# A minibinder against a putative response regulator from Rosa

The starting design was an 87-residue helical minibinder that laid its second and third helices, and the loop between them, against a largely helical patch of its target. That target was a putative response regulator and transcription factor of the RR-A-type family from Rosa, possibly a single domain of it. All structures and outcomes here were computed rather than measured, and real binding may differ.

Target sequence: MSFLVLRTPEVEQQKMMVGEKKIYALIVEDDRVTQMRHRMLLKRFKCESHVAGNGKEAIDLFRSGASFDVVLMDMEMPVMNGLEATKELRAMGFEGHIVGVTSRDLDFAKQVFNEAGADSCYEKPLTPEYVTSILQEINDN

Starting design: QRRRRRRRRRRRRRKRERLARRLLRLVRRARRRRRGDRELREVYSLLEIALSDDVDDEDFEQLIQVLREIFRRHDRELYRLFLRILQ

Backbone model:
């Protein structure tokens, strides 16, 4: 079992007092190997990450008060797919960065993720180059 | 106290590296039996990352659990070898 530090108002207040900034990422993905790949890759970029196994788990995390700077949203998942989850996060008022991640037709995925409220979309497997681009997108916002 | 923590971390790291190398060899054997298997290719890559970077105990333990599930599903002989490596 993985222990992930959830960002809360209390944690953010403490970090502001010591001047530390980190990118907090939510990985929404049902495949364990892909979850691990994303987690290990993000850790190399000094990002904190948390894993949700489907869209519903992601929504539940936000309802519980967790916040994230970026969401890596897989398109196809059981229970609640990535498009449904993206729309719901936006409806709940999440203004952070949402990045679609797909193993299918990238052009089509980009269109539907954009319509759902995502900021960008990348094809699997995620690479260090893609993470660099994602972090730049966050910084430019 | 600081010196004791450093020695313990180094010993744990060396143990992880030895284990990762043995597992890498086992996954390489599995890949030769199942050419083109996406799951085996990806875990091979993850093990290589674990050898080249300072991976913490938590991430390494999760990787071991993923490997356990993969070997349990795919190959009884390799699963036996995997369990023996963990002993």
């Amino acid at each position: 079992m993985s222990f992930l530090v959830l960002r809360t108002p209390e944690v953010e207040q403490q970090k502001m007092m010591v001047g530390e900034k980190k990118i907090y990422a939510l990985i929404v993905e049902d495949d364990r190997v892909t979850q691990m790949r994303h987690r290990m890759l993000l850790k190399r970029f000094k990002c904190e990450s948390h894993v949700a196994g489907n869209g519903k788990e992601a929504i539940d995390l936000f309802r519980s008060g967790a916040s994230f700077d970026v969401v890596l949203m897989d398109m196809e998942m059981p229970v609640m797919n990535g498009l449904e989850a993206t729309k719901e996060l936006r409806a709940m008022g999440f203004e952070g960065h949402i990045v679609g991640v797909t193993s299918r037709d990238l052009d089509f995925a980009k269109q539907v993720f954009n319509e759902a409220g995502a900021d960008s979309c990348y094809e699997k497997p995620l690479t260090p180059e893609y993470v660099t681009s994602i972090l730049q997108e966050i910084n430019d916002n | 106290q600081r010196r004791r923590r450093r020695r313990r971390r180094r010993r744990r790291r060396r143990k992880r590296e030895r284990l990762a190398r043995r597992l890498l060899r086992l996954v390489r054997r599995a890949r030769r039996r199942r050419r083109g298997d996406r799951e085996l290719r990806e875990v091979y890559s993850l093990l290589e990352i674990a050898l080249s970077d300072d991976v913490d105990d938590e991430d390494f333990e999760q990787l071991i659990q993923v490997l356990r599930e993969i070997f349990r599903r795919h190959d009884r002989e390799l699963y036996r070898l995997f369990l023996r490596i963990l002993q």

On binder helix 2, V43 rested against target V33, L46 against target M36 and R37, and I49 against target M40. On helix 3, Q62 lay against target M36 and V66 against target R32.

Charged residues surrounded these contacts. The binder formed salt bridges from R38 to target D31, D53 to target R44, D56 to target K43, D59 to target R39 and K43, and E69 to target R32. Binder E39 and E42 sat near the like charge of target D31.

## The acidic flanks and the middle of helix 2

Trial 1 made the mutations E42F and E58D, which seemed to leave predicted affinity far below that of the starting design, the running best at the outset. Binder E42 had been close to target D31, while E58 had no steady contact. Removing a like charge might have been expected to help, but the variant had no reliable pose, so there were no new contacts to explain the loss.

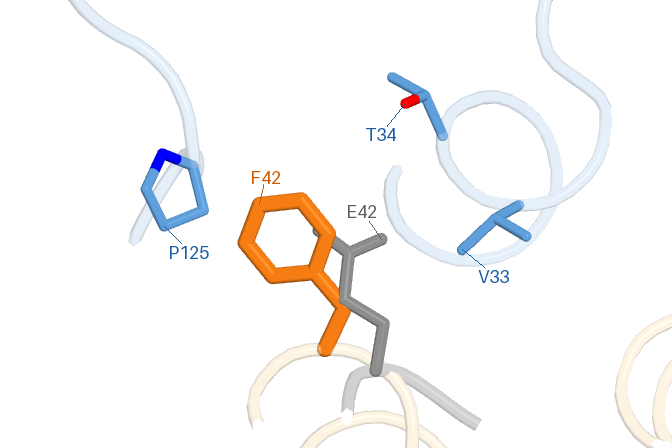
Binder mutation E42F is shown near target V33, T34 and P125, with the old side chain gray, the new one orange and target residues blue. Throughout, dashed lines are the polar contacts of just the one model drawn; a bond that most other predictions lack is treated as absent in the text.

In trial 2, the predicted effect of E58P and D59N on binding was unfavorable. Again the binder could not be placed with confidence. Asparagine lacks the charge with which binder D59 had paired with target R39 and K43, and proline can disturb a helix even without touching the target. Either could have been responsible.

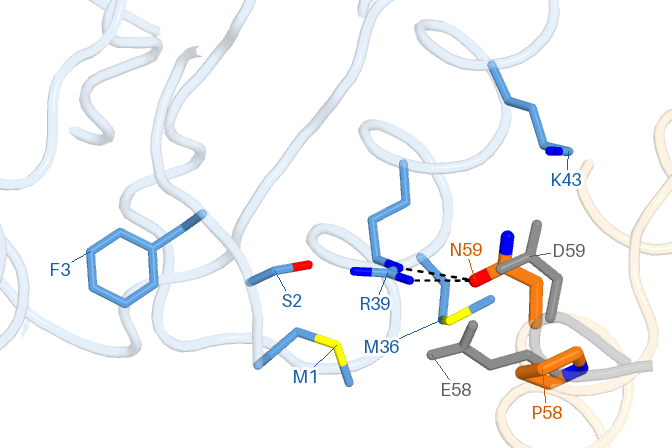
Binder mutations D59N and E58P are shown with target residues including M36, R39 and K43.

Trial 3 tried L46Q and E58L, and the running best remained the better predicted binder. Binder Q46 kept the leucine's contact with target R37 but lost M36, and position 58 still made no steady contact. The pose shifted, bringing binder L47 onto target V33 and I49 onto target R37, while the R38 salt bridge to target D31 broke. A polar amide probably suited the methionine surface less well than leucine had.

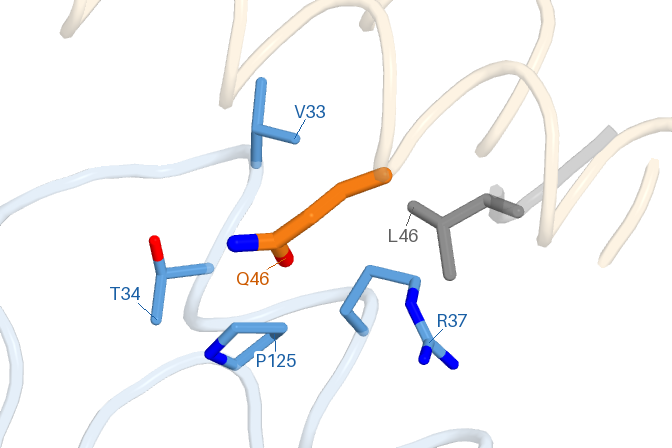
Binder mutation L46Q is shown with target V33, T34, R37 and P125, with the old binder laid onto the new pose.

## The nonpolar patch and its rim

Introduced in trial 4, I49V and V66L produced a large gain in predicted binding and were carried forward. Binder V66 had reached only target R32, whereas the longer leucine also covered V33 and M36. The smaller V49 kept target M40 and added R37. Broader nonpolar packing plausibly outweighed the contacts that were lost, from binder R38 to target D31, V43 to target V33 and Q62 to target M36. The credit could not be divided between the mutations.

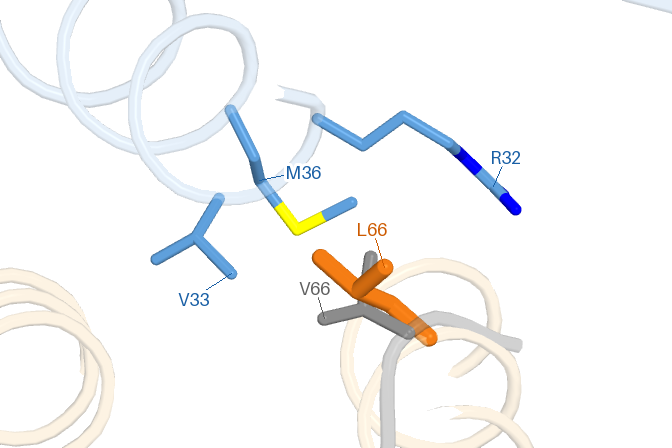
Binder mutation V66L is shown with target R32, V33 and M36.

With D59A and L66K in trial 5, predicted affinity appeared to fall far below that of the running best. No dependable pose emerged. Alanine could not replace the salt bridges from binder D59 to target R39 and K43. Lysine put a positive charge where L66 had lain against target V33, M36 and the positively charged R32. Both were plausible causes.

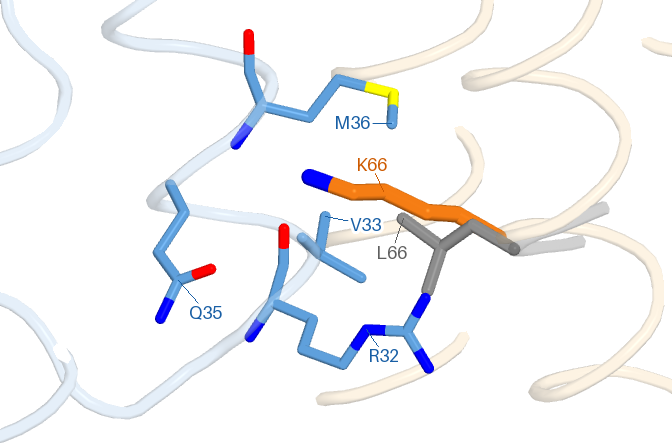
Binder mutation L66K is shown with target R32, V33, Q35 and M36, with the variant laid onto the earlier design's pose.

In trial 6, the computed effect of A20L and I70V on binding was favorable, and both joined the running best. Binder position 20, in helix 1, had no steady target contact before or after, and position 70 only grazed target V33 with either side chain. Binder V43 regained its packing against target V33, but the mutated residues' own contacts did not explain the gain.

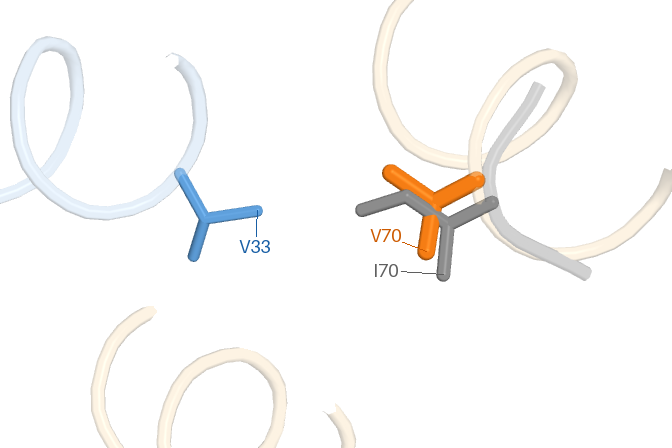
Binder mutation I70V is shown beside target V33.

Trial 7 combined L46F and D53G, and the running best was predicted to be by far the better binder. Binder F46 kept the leucine's contacts with target V33, M36 and R37 and added M40, although binder L63 came off target M36. Glycine gave up both the packing and the salt bridge of D53 with target R44, and may have loosened the loop. New backbone hydrogen bonds, from binder S45 to target R37 and V49 to target R44, evidently did not compensate.

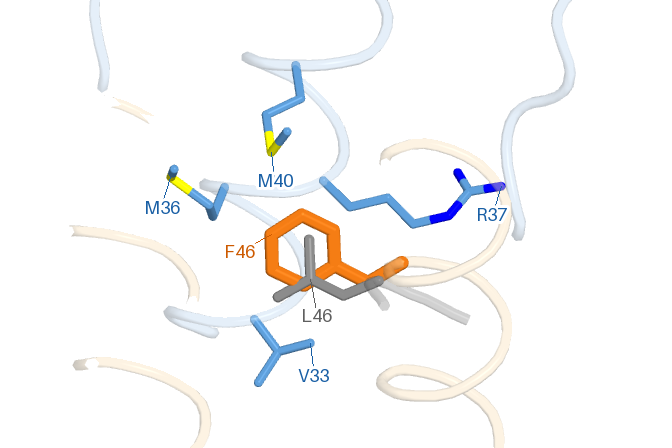
Binder mutation L46F is shown with target V33, M36, R37 and M40.

Introduced in trial 8, S52A and D56T produced essentially no net change in predicted binding and were not kept. Binder position 52 only brushed target R44 as either serine or alanine. T56 made just a glancing contact with target K43, where D56 had formed a salt bridge. That bridge therefore looked dispensable, perhaps because binder D59 also paired with the same lysine.

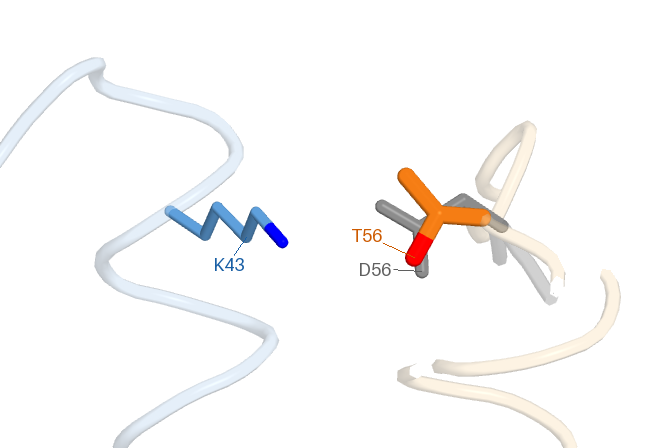
Binder mutation D56T is shown beside target K43.

In trial 9, V43A and E69Q appeared to leave predicted affinity much lower. Binder A43 could scarcely reach target V33, which the valine had covered. The neutral Q69 lost the salt bridge to target R32 and found no steady replacement. Binder Q62 returned to target M36, but the design had given up both nonpolar packing and a charge pair, and either could have mattered.

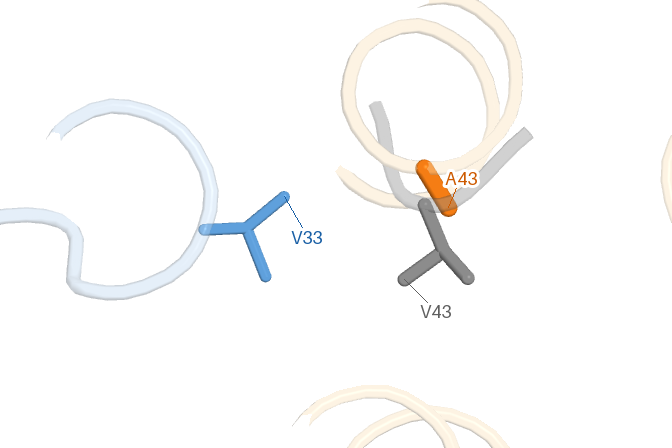
Binder mutation V43A is shown beside target V33.

In trial 10, the predicted effect of A50S and L63F on binding was strongly unfavorable. Binder position 50 stayed at the fringe of target M40. Binder L63 had packed against target M36 and M40, but the larger phenylalanine only skimmed M36. Binder L46 also lost target V33, while S45 met target P125. The rigid ring may have fitted poorly and disturbed neighboring contacts.

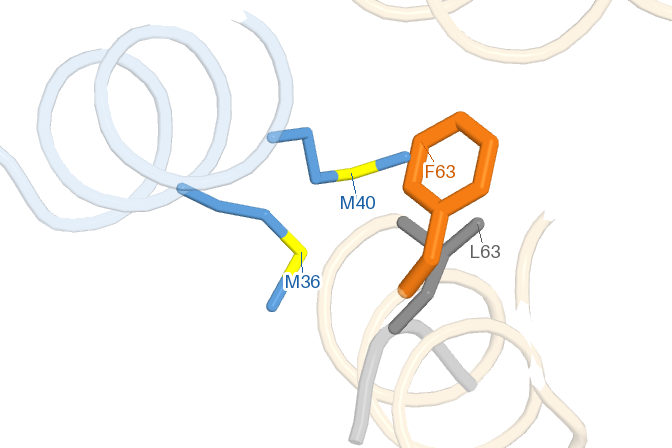
Binder mutation L63F is shown with target M36 and M40.

Trial 11 paired L46I with L63F, leaving the running best far ahead in predicted binding. Binder I46 kept target M36 and R37 but traded V33 for M40, and F63 again barely reached target M36. Binder E39 picked up target V33, while V49 lost target R37. The same loss of packing with a different partner mutation strengthened the suspicion against F63, though it was never tested alone.

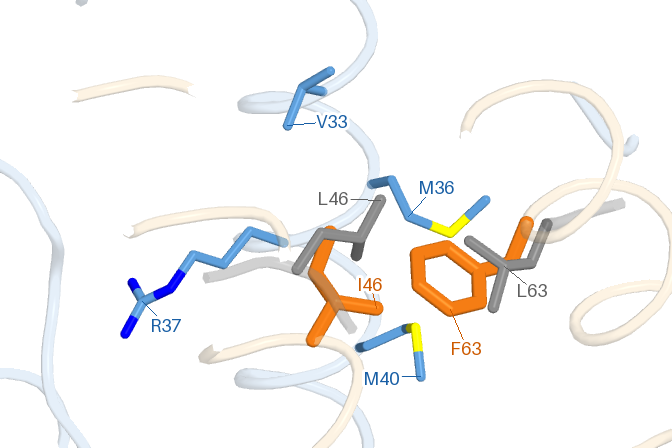
Binder mutations L46I and L63F are shown with target V33, M36, R37 and M40.

Introduced in trial 12, D59N and E69R produced a loss in predicted binding. Binder N59 made a hydrogen bond to target R39 in place of the salt bridges to R39 and K43. At binder position 69, the salt bridge to target R32 became a close approach of positive charges. Both mutations probably weakened the electrostatic match to the target's basic rim.

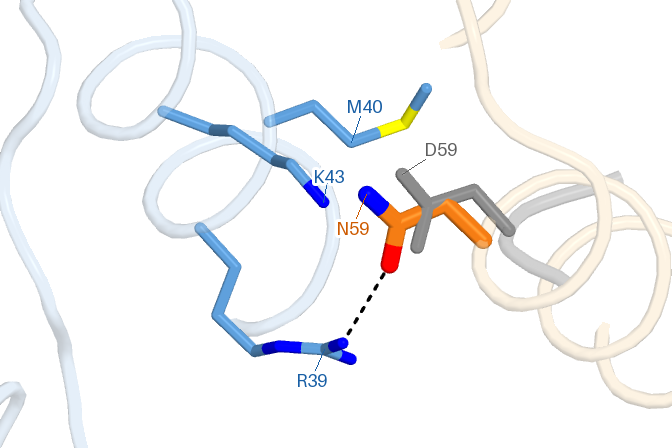
Binder mutation D59N is shown with target R39, M40 and K43.

## The loop and the helices on either side

In trial 13, D53V and L66I seemed to raise predicted affinity, and both were carried forward. Binder V53 gave up the salt bridge to target R44 but still packed against it and also reached M40. Arginine has a nonpolar stretch below its charged tip, so it can accommodate such a partner. I66 kept the leucine's contacts with target R32, V33 and M36.

Nearby, binder S52 settled against target R44 and D59 against target R39 and M40, while Q62 lost a hydrogen bond to target R39 and L63 eased off target M36. Better coverage of target M40 and R44 was a reasonable explanation, although a contribution from I66 could not be excluded.

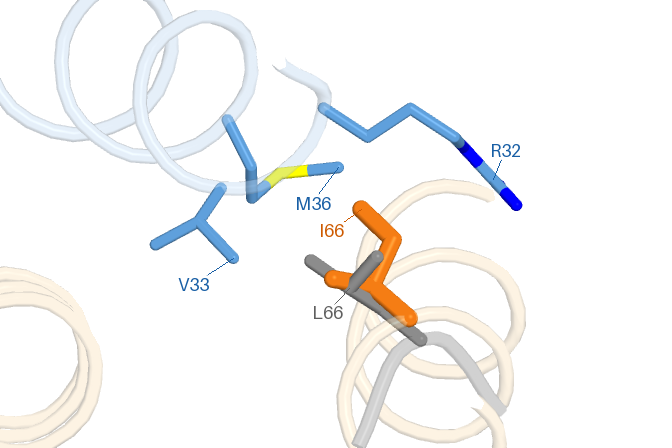
Binder mutation L66I is shown with target R32, V33 and M36.

In trial 14, the modelled effect of D59E and L67V on binding was about neutral, and the running best stood. The longer binder E59 kept target M40 and the salt bridge to K43 but lost R39, which now formed a hydrogen bond with binder Q62. Position 67 had no steady contact either way. Binder D54 gained a backbone hydrogen bond to target K43 as D56 lost its bridge there, and other packing on target V33 and M40 lapsed. These exchanges apparently balanced out.

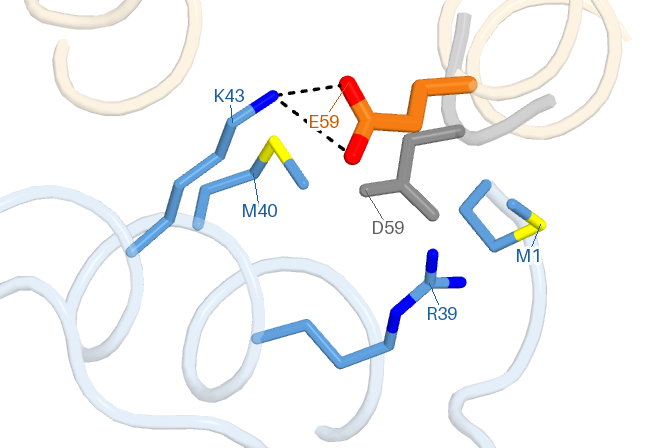
Binder mutation D59E is shown with target residues including R39, M40 and K43.

Trial 15 tried L46F with L63V, and the variant roughly matched the running best in predicted binding without replacing it. Binder F46 again added target M40 to the leucine's contacts. V63 also packed on target M40, whereas L63 had only grazed M36. Binder A50 gained target M40, but V43 lost target V33 and S52 lost target R44. Phenylalanine was thus tolerable at position 46 here, suggesting either that D53G drove the loss in trial 7 or that the smaller V63 made room for the ring.

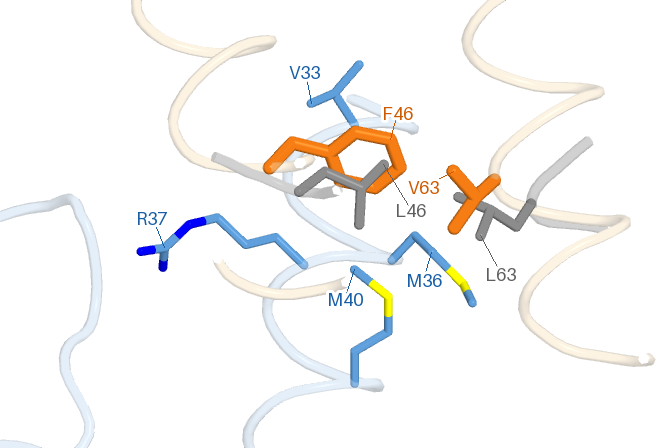
Binder mutations L46F and L63V are shown with target V33, M36, R37 and M40.

Introduced in trial 16, L46I and V53E produced a large loss in predicted binding. Binder I46 touched the same target residues as leucine had. E53 restored a salt bridge to target R44 but gave up M40, while binder V49 lost target R37 and L41, and S52 lost target R44. Nonpolar packing at position 53 seemed worth more than a charge pair, though I46 had also featured in the large loss of trial 11.

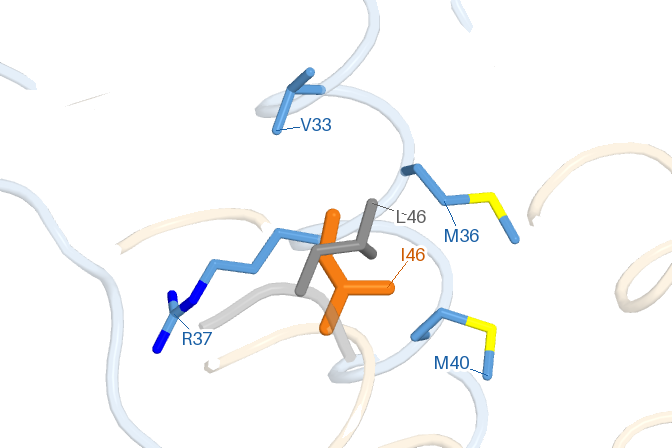
Binder mutation L46I is shown with target V33, M36, R37 and M40.

In trial 17, E42D and L46W appeared to leave predicted affinity far lower. The shorter binder D42 was no longer close to target D31 and only brushed V33. W46 added target M40 to the leucine's contacts, and binder L63 reached M40 too. However, binder V53 lost target M40, and S52 and D59 lost packing on target R44 and R39, respectively. The bulky tryptophan may have displaced these neighbors, but E42D could also have contributed.

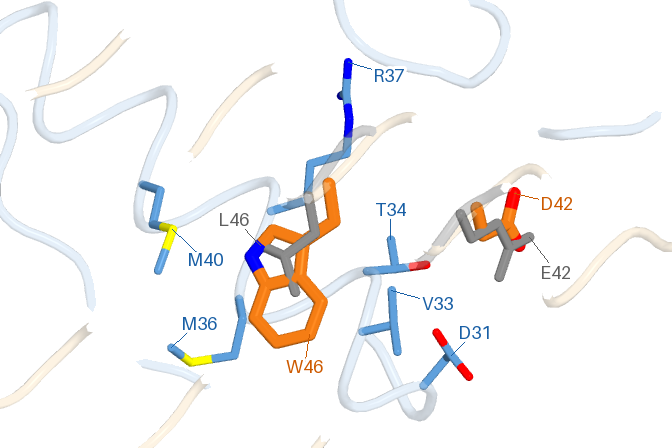
Binder mutations L46W and E42D are shown with target D31, V33, T34, M36, R37 and M40.

## The whole interface

The best design overall came from trial 13 and differed from the start by A20L, I49V, D53V, V66I and I70V. It had a confidently modelled interface and was predicted to bind far better than the starting design.

Final design: QRRRRRRRRRRRRRKRERLLRRLLRLVRRARRRRRGDRELREVYSLLEVALSVDVDDEDFEQLIQILREVFRRHDRELYRLFLRILQ

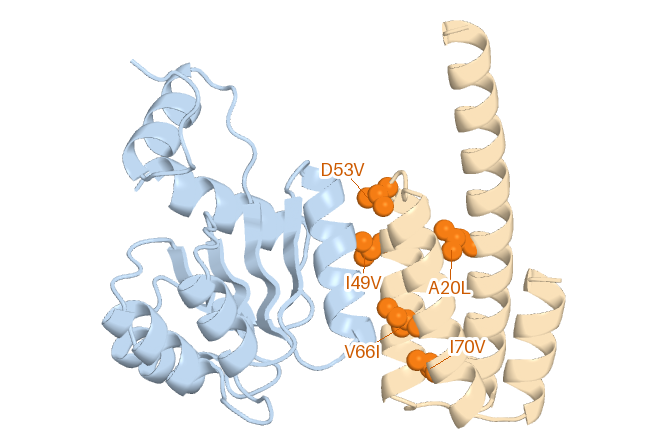
The final complex is shown with the target pale blue, the binder pale orange and the side chains that differ from the start as orange spheres.

The predictions favored a binder that covered target V33, M36 and M40, and the nonpolar stretches of R32, R37 and R44, with moderately sized aliphatic side chains. On the binder, that meant valine at 43, 49 and 53, leucine at 46, and leucine or isoleucine at 66. Around this patch they favored an acid at binder position 59, facing target R39 and K43, and glutamate at 69, facing target R32. The salt bridges from binder positions 38, 53 and 56 appeared expendable.

The predictions disfavored designs with a positive charge at binder position 66 or 69, no acid at 59, alanine at 43, glycine or glutamate at 53, or phenylalanine at 63. No replacement for binder L46 improved a design, and both that replaced E42 fared much worse despite its like-charged neighbor. Because mutations came in pairs, these individual preferences remained inferences. Overall, the predictions favored a snug aliphatic center with acids facing the target's basic rim.